Redesigning a nanobody against a MEDS domain-containing protein

The target was a MEDS domain-containing protein from a Nitrospirota bacterium, and the sequence modelled may be just one domain of it. Every structure and every outcome described here was computed, not measured, so whether any of these designs really binds is unknown.

Target sequence: MALFRVKYLRFMSLTCDTRPQGRHEIVISESLSTKEAHKALFCFDDEAYQIAGEGLFSALRQSASEGALKIHISGGWEWMLCLALWKEGRPAREEVFSLLKTLGLSDDDLRPFTSPDCNDIFHYLCYGQRFDVFRRLCTKAKRVSETKIIHTGSIRINCHLVAEETGQIVASSL

The binder was a nanobody of 113 residues, numbered here sequentially along the chain rather than by an antibody scheme.

Starting design: QVQLQESGGGLVQAGGSLRLSCAASGNTSSIYDIGWYRQAPGKEREFVAAILKKGTTFYADSVKGRFTISRDNAKNTVYLQMNSLKPEDTAVYYCASDLNRYWGQGTQVTVSS

This is the structural model for those sequences.
């Protein structure tokens, strides 16, 4: 069993063939790896996926303008931070720390981490089994995205955090 | 690409000590974590200890106070100092990096009574 896998998400995908999918339900993925992580659990047809790379916000805006009703976002640590902070480009370390404190990290948790990319914090949370923080981050990313995206109707957004090292979803918004 | 090689396993009497080494090679500048796992015969592989790039450590409850993980950045090597060894510590010990993306081949540790 993979140390960093969220068993709850795997239970949700036990019968892939019965999961509903309409043409207005799409997945914006960061890479082939994050696409495959989502597809392994949700089993959407390939036509539902687009790989956006560094174009997260432009892909999100374009999908909304084209009439998407439900958007899955499948990406890594930086993508979820960018969504939760609604920040195009890498968020400043201080913004990330402020966000993470609202999600349950203490000053003691954060004190050792001085790197601007904050990727070492992601590994820290994995080894600490802080999947509660990952779930809260995905939920924050969902809520902010649903509020900020400019559209003429209601769009539901589901965020999925992938550990790109393992190619596995470690948390989702629900 | 990262390659990991364990060494330092062997036979030791209960109460004794061993030091395991995990030597990393390849693209080592991108390694954020190295951990130790063990697998006893007939059991699942279990977490033992990990050390992060900045020196933060994690230990399984069963080894806290007896095992110490450390690193030598100059040699790209992580050590597991195992003290007060018990027969239940008998296992093949593996190192892994990058959230278990890369694994070594394992080294046998046998603790006799």
């Amino acid at each position: 069993m993979a140390l960093f896998r969220v068993k709850y998400l795997r239970f949700m995908s036990l019968t892939c063939d019965t999961r509903p999918q309409g043409r207005h339900e799409i997945v914006i993925s960061e890479s082939l790896s994050t696409k495959e992580a989502h597809k392994a659990l949700f089993c959407f047809d390939d036509e539902a996926y687009q790989i956006a790379g560094e174009g997260l916000f432009s892909a999100l805006r374009q999908s909304a303008s084209e009439g998407a009703l439900k958007i899955h976002i499948s990406g890594g640590w930086e993508w979820m931070l960018c969504l939760a902070l609604w920040k195009e480009g890498r968020p400043a370390r201080e913004e990330v720390f402020s966000l993470l404190k609202t999600l349950g990290l203490s000053d003691d948790d954060l004190r050792p981490f001085t790197s601007p990319d904050c990727n070492d914090i992601f590994h820290y949370l994995c080894y600490g089994q802080r999947f509660d923080v990952f779930r809260r981050l995905c939920t924050k990313a969902k809520r902010v995205s649903e509020t900020k995206i400019i559209h003429t109707g209601s769009i539901r957004i589901n965020c999925h955090l992938v550990a790109e090292e393992t190619g596995q979803i470690v948390a989702s918004s629900l | 690409q990262v390659q990991l090689q364990e060494s330092g396993g062997g036979l030791v009497q209960a109460g004794g000590s061993l030091r395991l080494s995990c030597a990393a090679s390849g693209n080592t500048s991108s390694i954020y974590d190295i951990g130790w796992y063990r697998q006893a015969p007939g059991k699942e592989r279990e977490f033992v200890a990990a050390i992060l790039k900045k020196g933060t450590t994690f230990y399984a409850d069963s080894v806290k106070g007896r095992f110490t993980i450390s690193r030598d950045n100059a040699k790209n090597t992580v050590y597991l100092q195992m003290n007060s060894l018990k027969p239940e510590d008998t296992a093949v010990y593996y190192c892994a990096s990058d959230l278990n993306r890369y694994w070594g081949q394992g080294t046998q540790v046998t603790v006799s009574s």

In its modelled pose, the starting nanobody centred on the target's Tyr127, helped by nearby Tyr124 and His123. From CDR1, Tyr32 hydrogen-bonded to Asp117 and Asp33 to His123 and Tyr127. In CDR2, Ala50, Leu52, Thr56 and Phe58 lay against Tyr124, Tyr127 or both, while Lys54 hydrogen-bonded to Thr114. In CDR3, Leu99 sat among Phe4, Phe122, His123, Cys126, Tyr127 and Glu165, and Arg101 reached the backbone of Glu164. Framework residues Tyr37 and Phe47 touched Leu3 and Tyr127. In what follows, each mutant is compared with the current lead, which at first was this design.

1. The first mutant was Leu52Glu/Arg101Tyr, pairing a CDR2 substitution with one in CDR3. Binding after the two changes was predicted to be far weaker, and the lead stayed as it was. Leu52 had rested on the target's Tyr124 and Tyr127, and Arg101 had contacted Glu164 and Glu165. The mutant gave no reliable placement on the target, so its new contacts cannot be read. A negative charge where leucine had met two aromatic rings probably suited the site poorly, but the share due to Arg101Tyr is unknown.

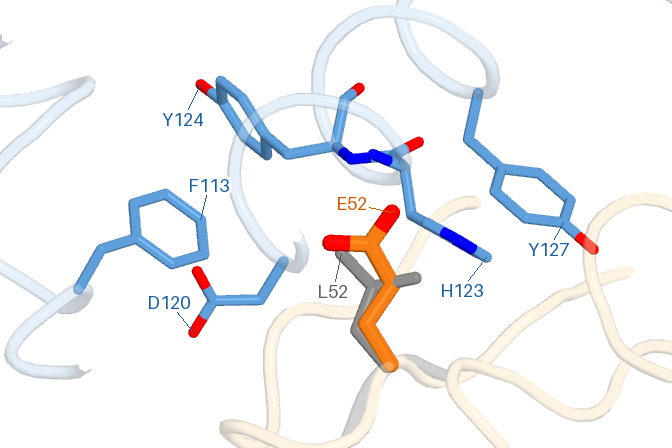
Leu52Glu laid onto the earlier design's pose, with the old side chain in gray, the new one in orange and target residues Phe113, Asp120, His123, Tyr124 and Tyr127 in blue. Here and below, any dashes link polar atoms that lie close in one sampled model; the text counts only contacts that most of the models share.

2. The next mutant, Ala50Tyr/Leu99Thr, enlarged a small CDR2 residue and shortened a CDR3 one. The changes seemed to hurt badly in the prediction, and neither was kept. Ala50 had touched Tyr127, while Leu99 had been surrounded by Phe4, Phe122, His123, Cys126, Tyr127 and Glu165. No trustworthy pose came out for the mutant. Threonine is smaller and more polar than leucine, so it probably filled that mostly hydrophobic setting less well, though the bulk of Tyr50 could equally have been at fault.

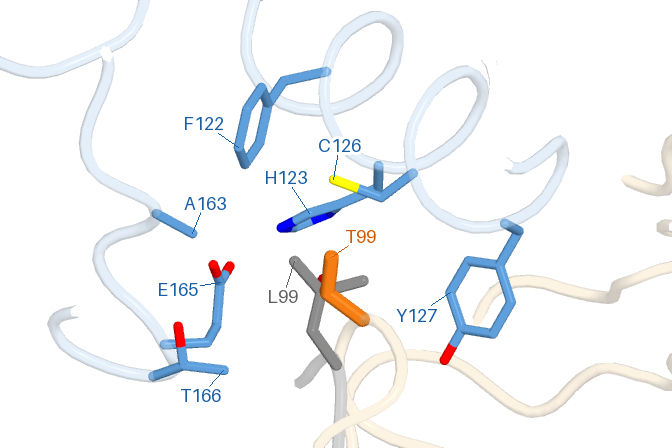
Leu99Thr beside target residues Phe122, His123, Cys126, Tyr127, Ala163, Glu165 and Thr166.

3. The Tyr32Gly/Phe58Tyr mutant removed a CDR1 side chain and added a hydroxyl to a CDR2 ring. With both in the sequence, affinity was predicted to be far lower, and the starting design remained the lead. Tyr32 had hydrogen-bonded to Asp117 and packed against Asn119, Asp120 and His123; Phe58 had lain on Tyr124, Tyr127 and Gly128. The mutant's pose was too uncertain to interpret. Glycine has no side chain with which to replace Tyr32's contacts, which may be part of the reason, but the two substitutions were not separated.

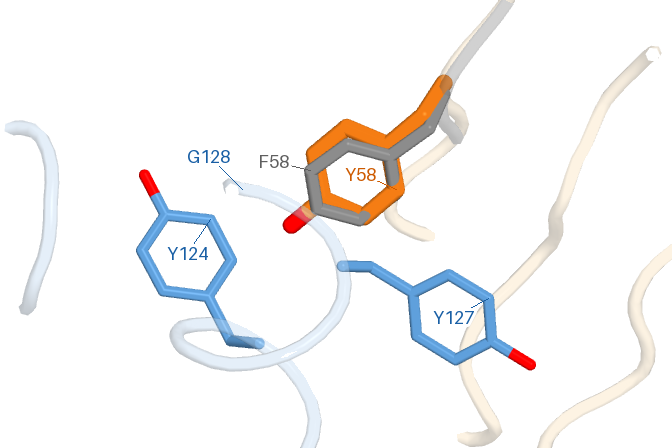
Phe58Tyr laid onto the earlier design's pose, near target residues Tyr124, Tyr127 and Gly128.

4. Thr56Ile was a single substitution in CDR2. Binding after it was predicted to be stronger, and Ile56 was carried forward in a new lead. Thr56 had touched only Tyr124. Ile56 kept that contact and added Pro112 and Phe113. The larger, fully hydrophobic side chain probably suits this greasy corner of the target better than threonine did.

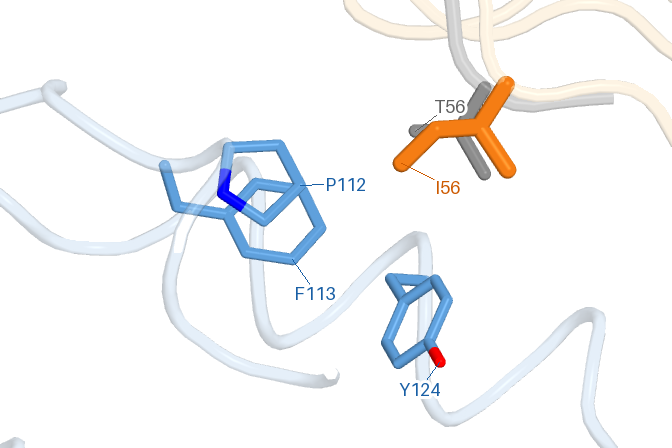
Thr56Ile against target residues Pro112, Phe113 and Tyr124.

5. Asn100Gln/Arg101Tyr changed two neighbours in CDR3. The pair seemed to hurt severely in the prediction, so the Ile56 design stayed in front. Asn100 had made only marginal contact with Leu3, Phe4 and Tyr127, whereas Gln100 settled against Leu3 and Phe4. Residue 101 lay against Glu165 both before and after. On paper little was lost, and these contacts do not explain so large a drop.

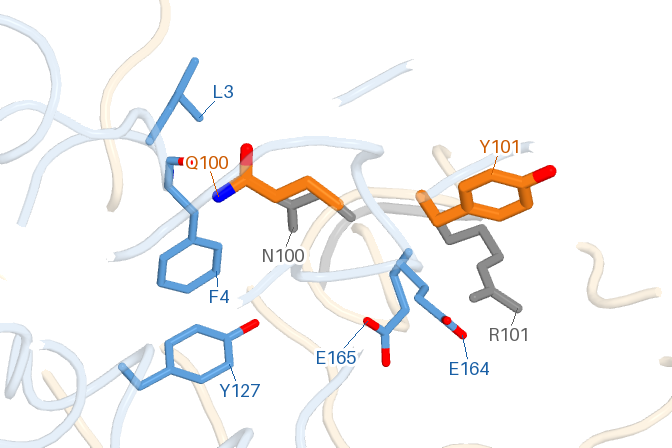
Asn100Gln and Arg101Tyr near target residues Leu3, Phe4, Tyr127, Glu164 and Glu165.

6. Leu52Asp tested the central CDR2 leucine on its own. With aspartate in the sequence, affinity was predicted to be far lower, and Leu52 was retained. The leucine had rested on Tyr124 and Tyr127; the mutant yielded no dependable pose. Since nothing else changed, the loss belongs to this substitution. The likely reason is that a short, charged side chain cannot replace leucine's hydrophobic contact with the two tyrosines.

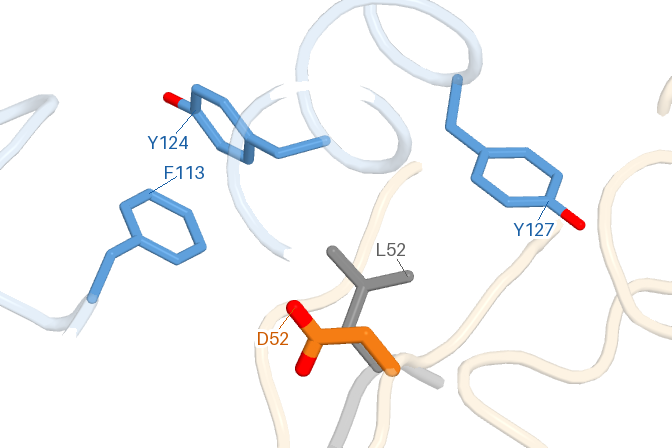
Leu52Asp beside target residues Phe113, Tyr124 and Tyr127.

7. Ile56Thr/Arg101Tyr restored the original threonine in CDR2 and put tyrosine into CDR3. Binding after these changes was predicted to be far weaker, and the lead was unchanged. Ile56 had covered Pro112, Phe113 and Tyr124, and Arg101 had lain on Glu165. The model could not place the mutant with confidence. Giving up isoleucine's hydrophobic surface probably cost something, but Arg101Tyr was present too, so the size of the loss cannot be assigned to either.

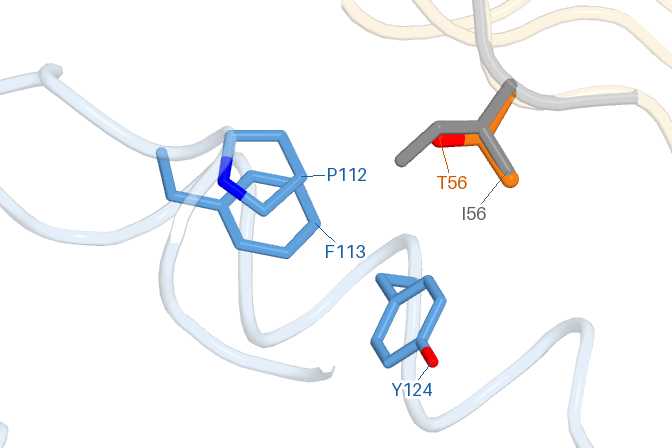
Ile56Thr laid onto the earlier design's pose, near target residues Pro112, Phe113 and Tyr124.

8. Tyr32Phe/Arg101Gln took a hydroxyl from CDR1 and a positive charge from CDR3. The combination seemed to hurt greatly in the prediction and was dropped. Tyr32 had hydrogen-bonded to Asp117 and packed on Asn119, Asp120 and His123; Phe32 held no lasting contact. Gln101, by contrast, hydrogen-bonded to the backbone of Glu165 and touched Thr166. Tyr37 also came away from Leu3. Phenylalanine cannot make tyrosine's side-chain hydrogen bond, which may have contributed, and the new bond at position 101 did not compensate.

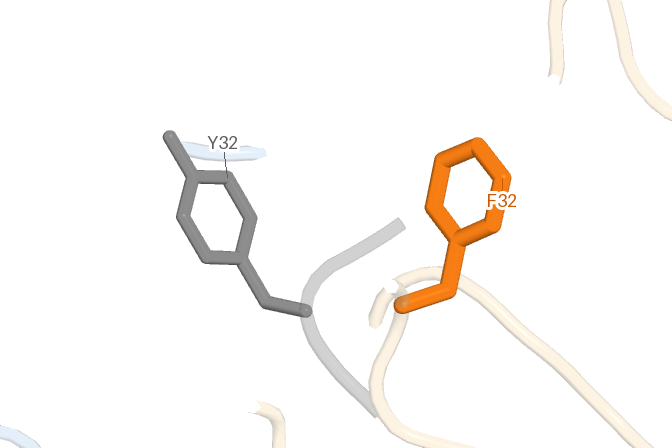
Tyr32Phe, with the old binder laid onto the new pose and no target residue close enough to be drawn.

9. Tyr32Leu/Ala50Gln again altered CDR1, this time with a longer, polar residue in CDR2. With both in place, affinity was predicted to be lower, and the lead held. Leu32 lost all of Tyr32's contacts. Gln50 hydrogen-bonded to the backbone of Tyr124 and packed on Tyr124 and Tyr127, where Ala50 had touched only Tyr127. The whole pose shifted: Tyr37 gained a hydrogen bond to the backbone of Tyr127, but Asp33 lost its bonds to His123 and Tyr127. The lost polar contacts in CDR1 probably outweighed the gains.

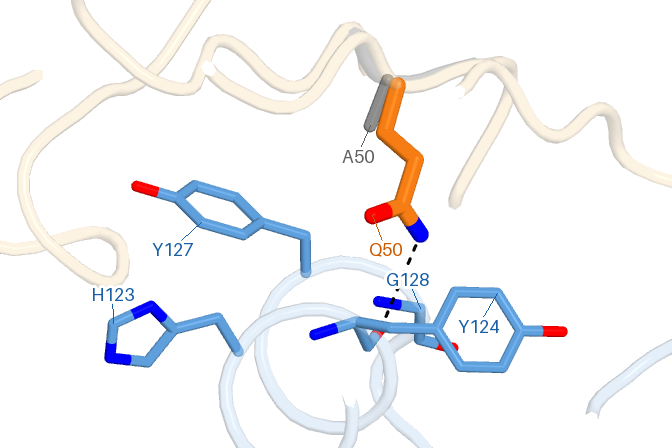
Ala50Gln, with the old binder laid onto the new pose, near target residues His123, Tyr124, Tyr127 and Gly128.

10. Leu52Phe/Leu99Asp placed an aromatic ring in CDR2 and an acid in CDR3. Binding after the pair was predicted to be far weaker, and neither was kept. Leu52 had lain on Tyr124 and Tyr127, and Leu99 had been enclosed by Phe4, Phe122, His123, Cys126, Tyr127 and Glu165. No clear pose emerged. A negative charge among those aromatic residues, and beside Glu165, was probably unwelcome, though the effect of Phe52 remains unresolved.

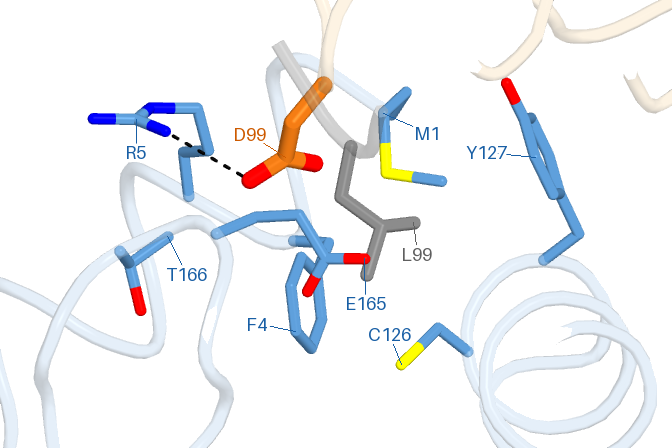
Leu99Asp beside target residues Met1, Phe4, Arg5, Cys126, Tyr127, Glu165 and Thr166.

11. Ile34Ala/Asp98Lys trimmed a CDR1 residue and reversed a charge in CDR3. The two changes seemed to help in the prediction, and both were carried forward. Ile34 had made no steady contact, and Ala34 only grazed Tyr127. Asp98 had sat near His123 and Glu165; Lys98 made a backbone hydrogen bond to Tyr127. In a shifted pose, Asp33 and Tyr37 also bonded to Tyr127, while Tyr32 gave up Asp117, Asn119 and Asp120. Removing a negative charge from near Glu165 may have helped, but the share of each substitution is unknown.

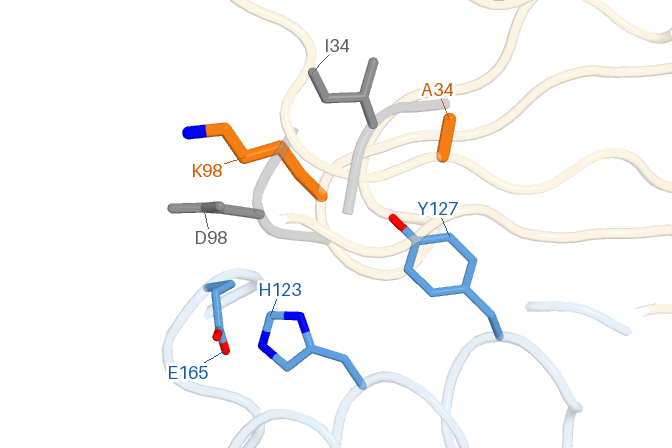
Asp98Lys and Ile34Ala near target residues His123, Tyr127 and Glu165.

12. Asn100Phe put a large aromatic side chain into CDR3. With it in the sequence, affinity was predicted to be about the same, and Asn100 stayed in the lead. Asn100 had touched Tyr127; Phe100 reached Phe4 and Cys126 as well. Elsewhere, Tyr37 and Leu52 lost their packing on Tyr127, and Lys54 lost its salt bridge with Asp117. The added hydrophobic contact was probably offset by these losses.

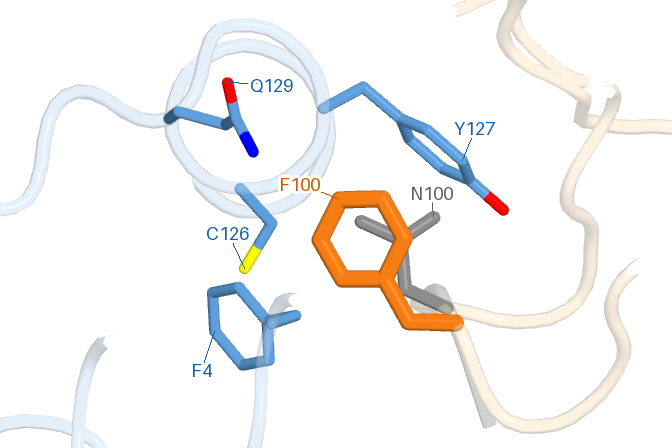
Asn100Phe beside target residues Phe4, Cys126, Tyr127 and Gln129.

13. Ala34Val/Ile56Ser enlarged the CDR1 residue and made the CDR2 one small and polar. Binding after these changes was predicted to be far weaker, and the lead was left alone. Ala34 had barely met Tyr127, whereas Ile56 had covered Pro112 and Phe113. The mutant found no convincing position on the target. Serine offers little hydrophobic surface to a proline and a phenylalanine, a plausible cause, but Val34 cannot be excluded.

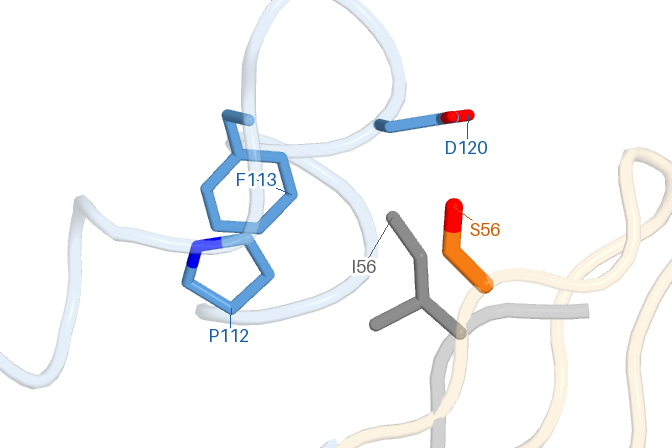
Ile56Ser near target residues Pro112, Phe113 and Asp120.

14. Asn100Leu/Arg101Leu made two adjacent CDR3 residues hydrophobic. The pair seemed to help in the prediction, and both leucines joined the lead. Asn100 had touched Tyr127, and Leu100 added Phe131. Arg101 had lain on Thr166, and Leu101 added Arg5. Asp33 regained a hydrogen bond to His123, although Lys54 lost its salt bridge with Asp117, and Tyr37 and Leu52 lost packing on Tyr127. The extra hydrophobic contact probably paid for these losses; how much each leucine gave is not known.

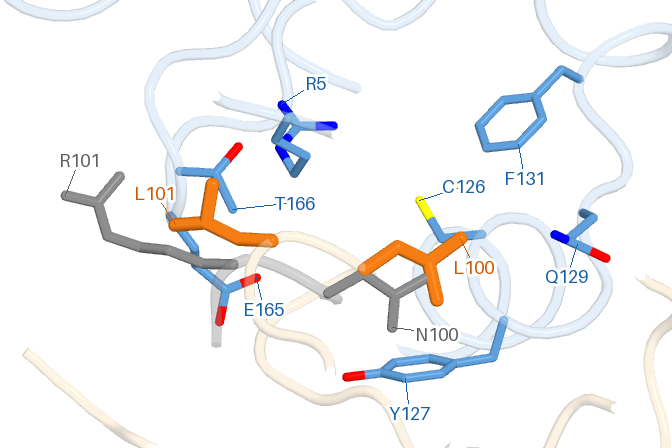
Asn100Leu and Arg101Leu near target residues Arg5, Cys126, Tyr127, Gln129, Phe131, Glu165 and Thr166.

15. Lys54Arg/Leu101Pro exchanged one positive charge for another in CDR2 and put proline into CDR3. With both in the sequence, affinity was predicted to be far lower, so neither was adopted. Arg54 kept the packing and salt bridge that Lys54 had made with Asp120. Pro101, however, lost Arg5 and Thr166, Leu100 came off Tyr127, and the backbone bond from Leu99 to Tyr127 disappeared. The loosened CDR3 is the more visible damage, although the two substitutions were never separated.

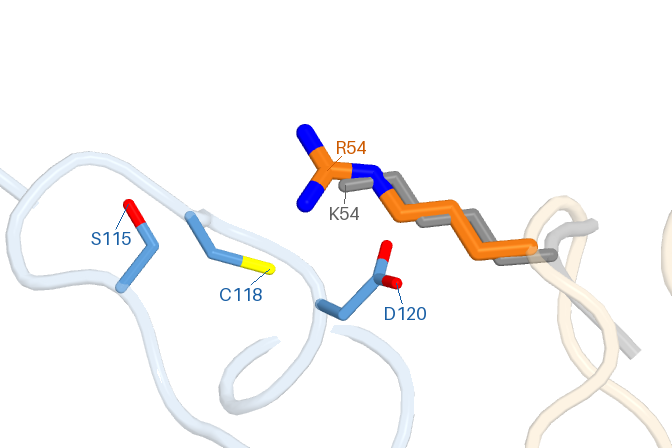
Lys54Arg near target residues Ser115, Cys118 and Asp120.

16. Asp33Gln/Ser97Leu replaced a CDR1 acid with its longer, neutral relative and enlarged a CDR3 residue. Binding after the two changes was predicted to be about the same, and the lead was kept. Gln33 preserved the hydrogen bond to His123 and the packing on Tyr127, adding contact with His123. Residue 97 only brushed Tyr127 in either form. Similar contacts probably account for the similar result.

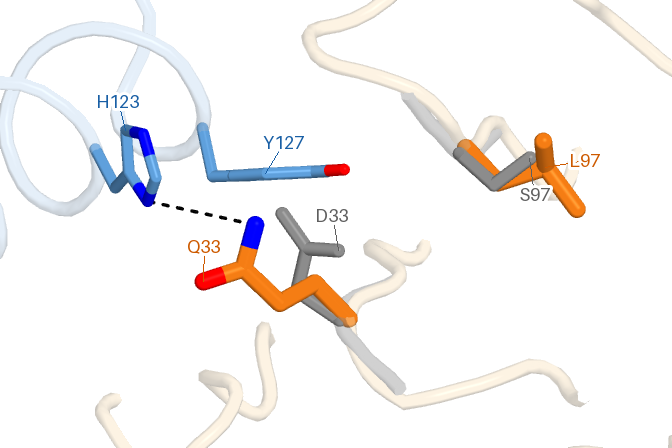
Asp33Gln and Ser97Leu beside target residues His123 and Tyr127.

The best design overall was therefore the lead from the Asn100Leu/Arg101Leu mutant, which also carried Thr56Ile, Ile34Ala and Asp98Lys. It was predicted to bind far better than the starting design, in a confidently modelled pose.

Final design: QVQLQESGGGLVQAGGSLRLSCAASGNTSSIYDAGWYRQAPGKEREFVAAILKKGITFYADSVKGRFTISRDNAKNTVYLQMNSLKPEDTAVYYCASKLLLYWGQGTQVTVSS

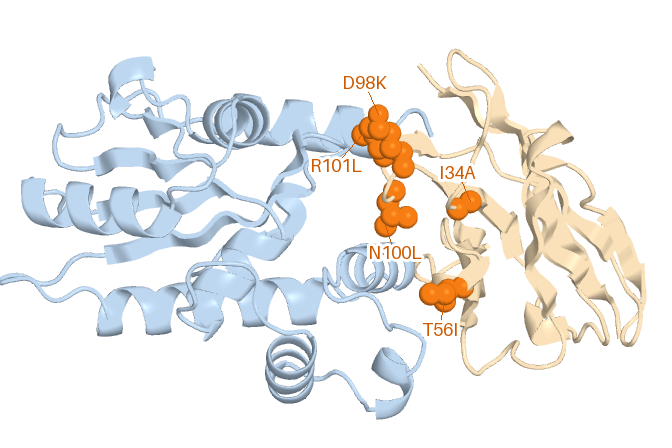
The whole final complex, with the target in pale blue, the binder in pale orange and the side chains that differ from the start shown as orange spheres.

What the predictions favor for this target is a mostly hydrophobic binding face built around Tyr127. Position 52 wants leucine: aspartate alone was ruinous, and glutamate failed in company. Position 56 wants a bulky aliphatic residue for Pro112 and Phe113. Isoleucine helped on its own, and mutants returning to threonine or serine fared far worse, though each carried a second change. Leu99 is best kept, since both mutants that replaced it, with threonine or aspartate, failed alongside other edits.

At the tip of CDR3, leucines at 100 and 101 helped as a pair. Phenylalanine at 100 changed little, so size alone is not the answer there. Tyrosine, glutamine and proline at 101 appeared only in losing combinations. A positive charge at 54 can pair with Asp117 or Asp120, and Ala34 with Lys98 was favorable as a pair. Position 33 seems to tolerate glutamine.

Tyr32 is less clear. Every mutant replacing it did worse, always with a second change, yet the lead later improved while losing several of its contacts. The main things to avoid are acids at 52 and probably at 99, and small polar residues at 56.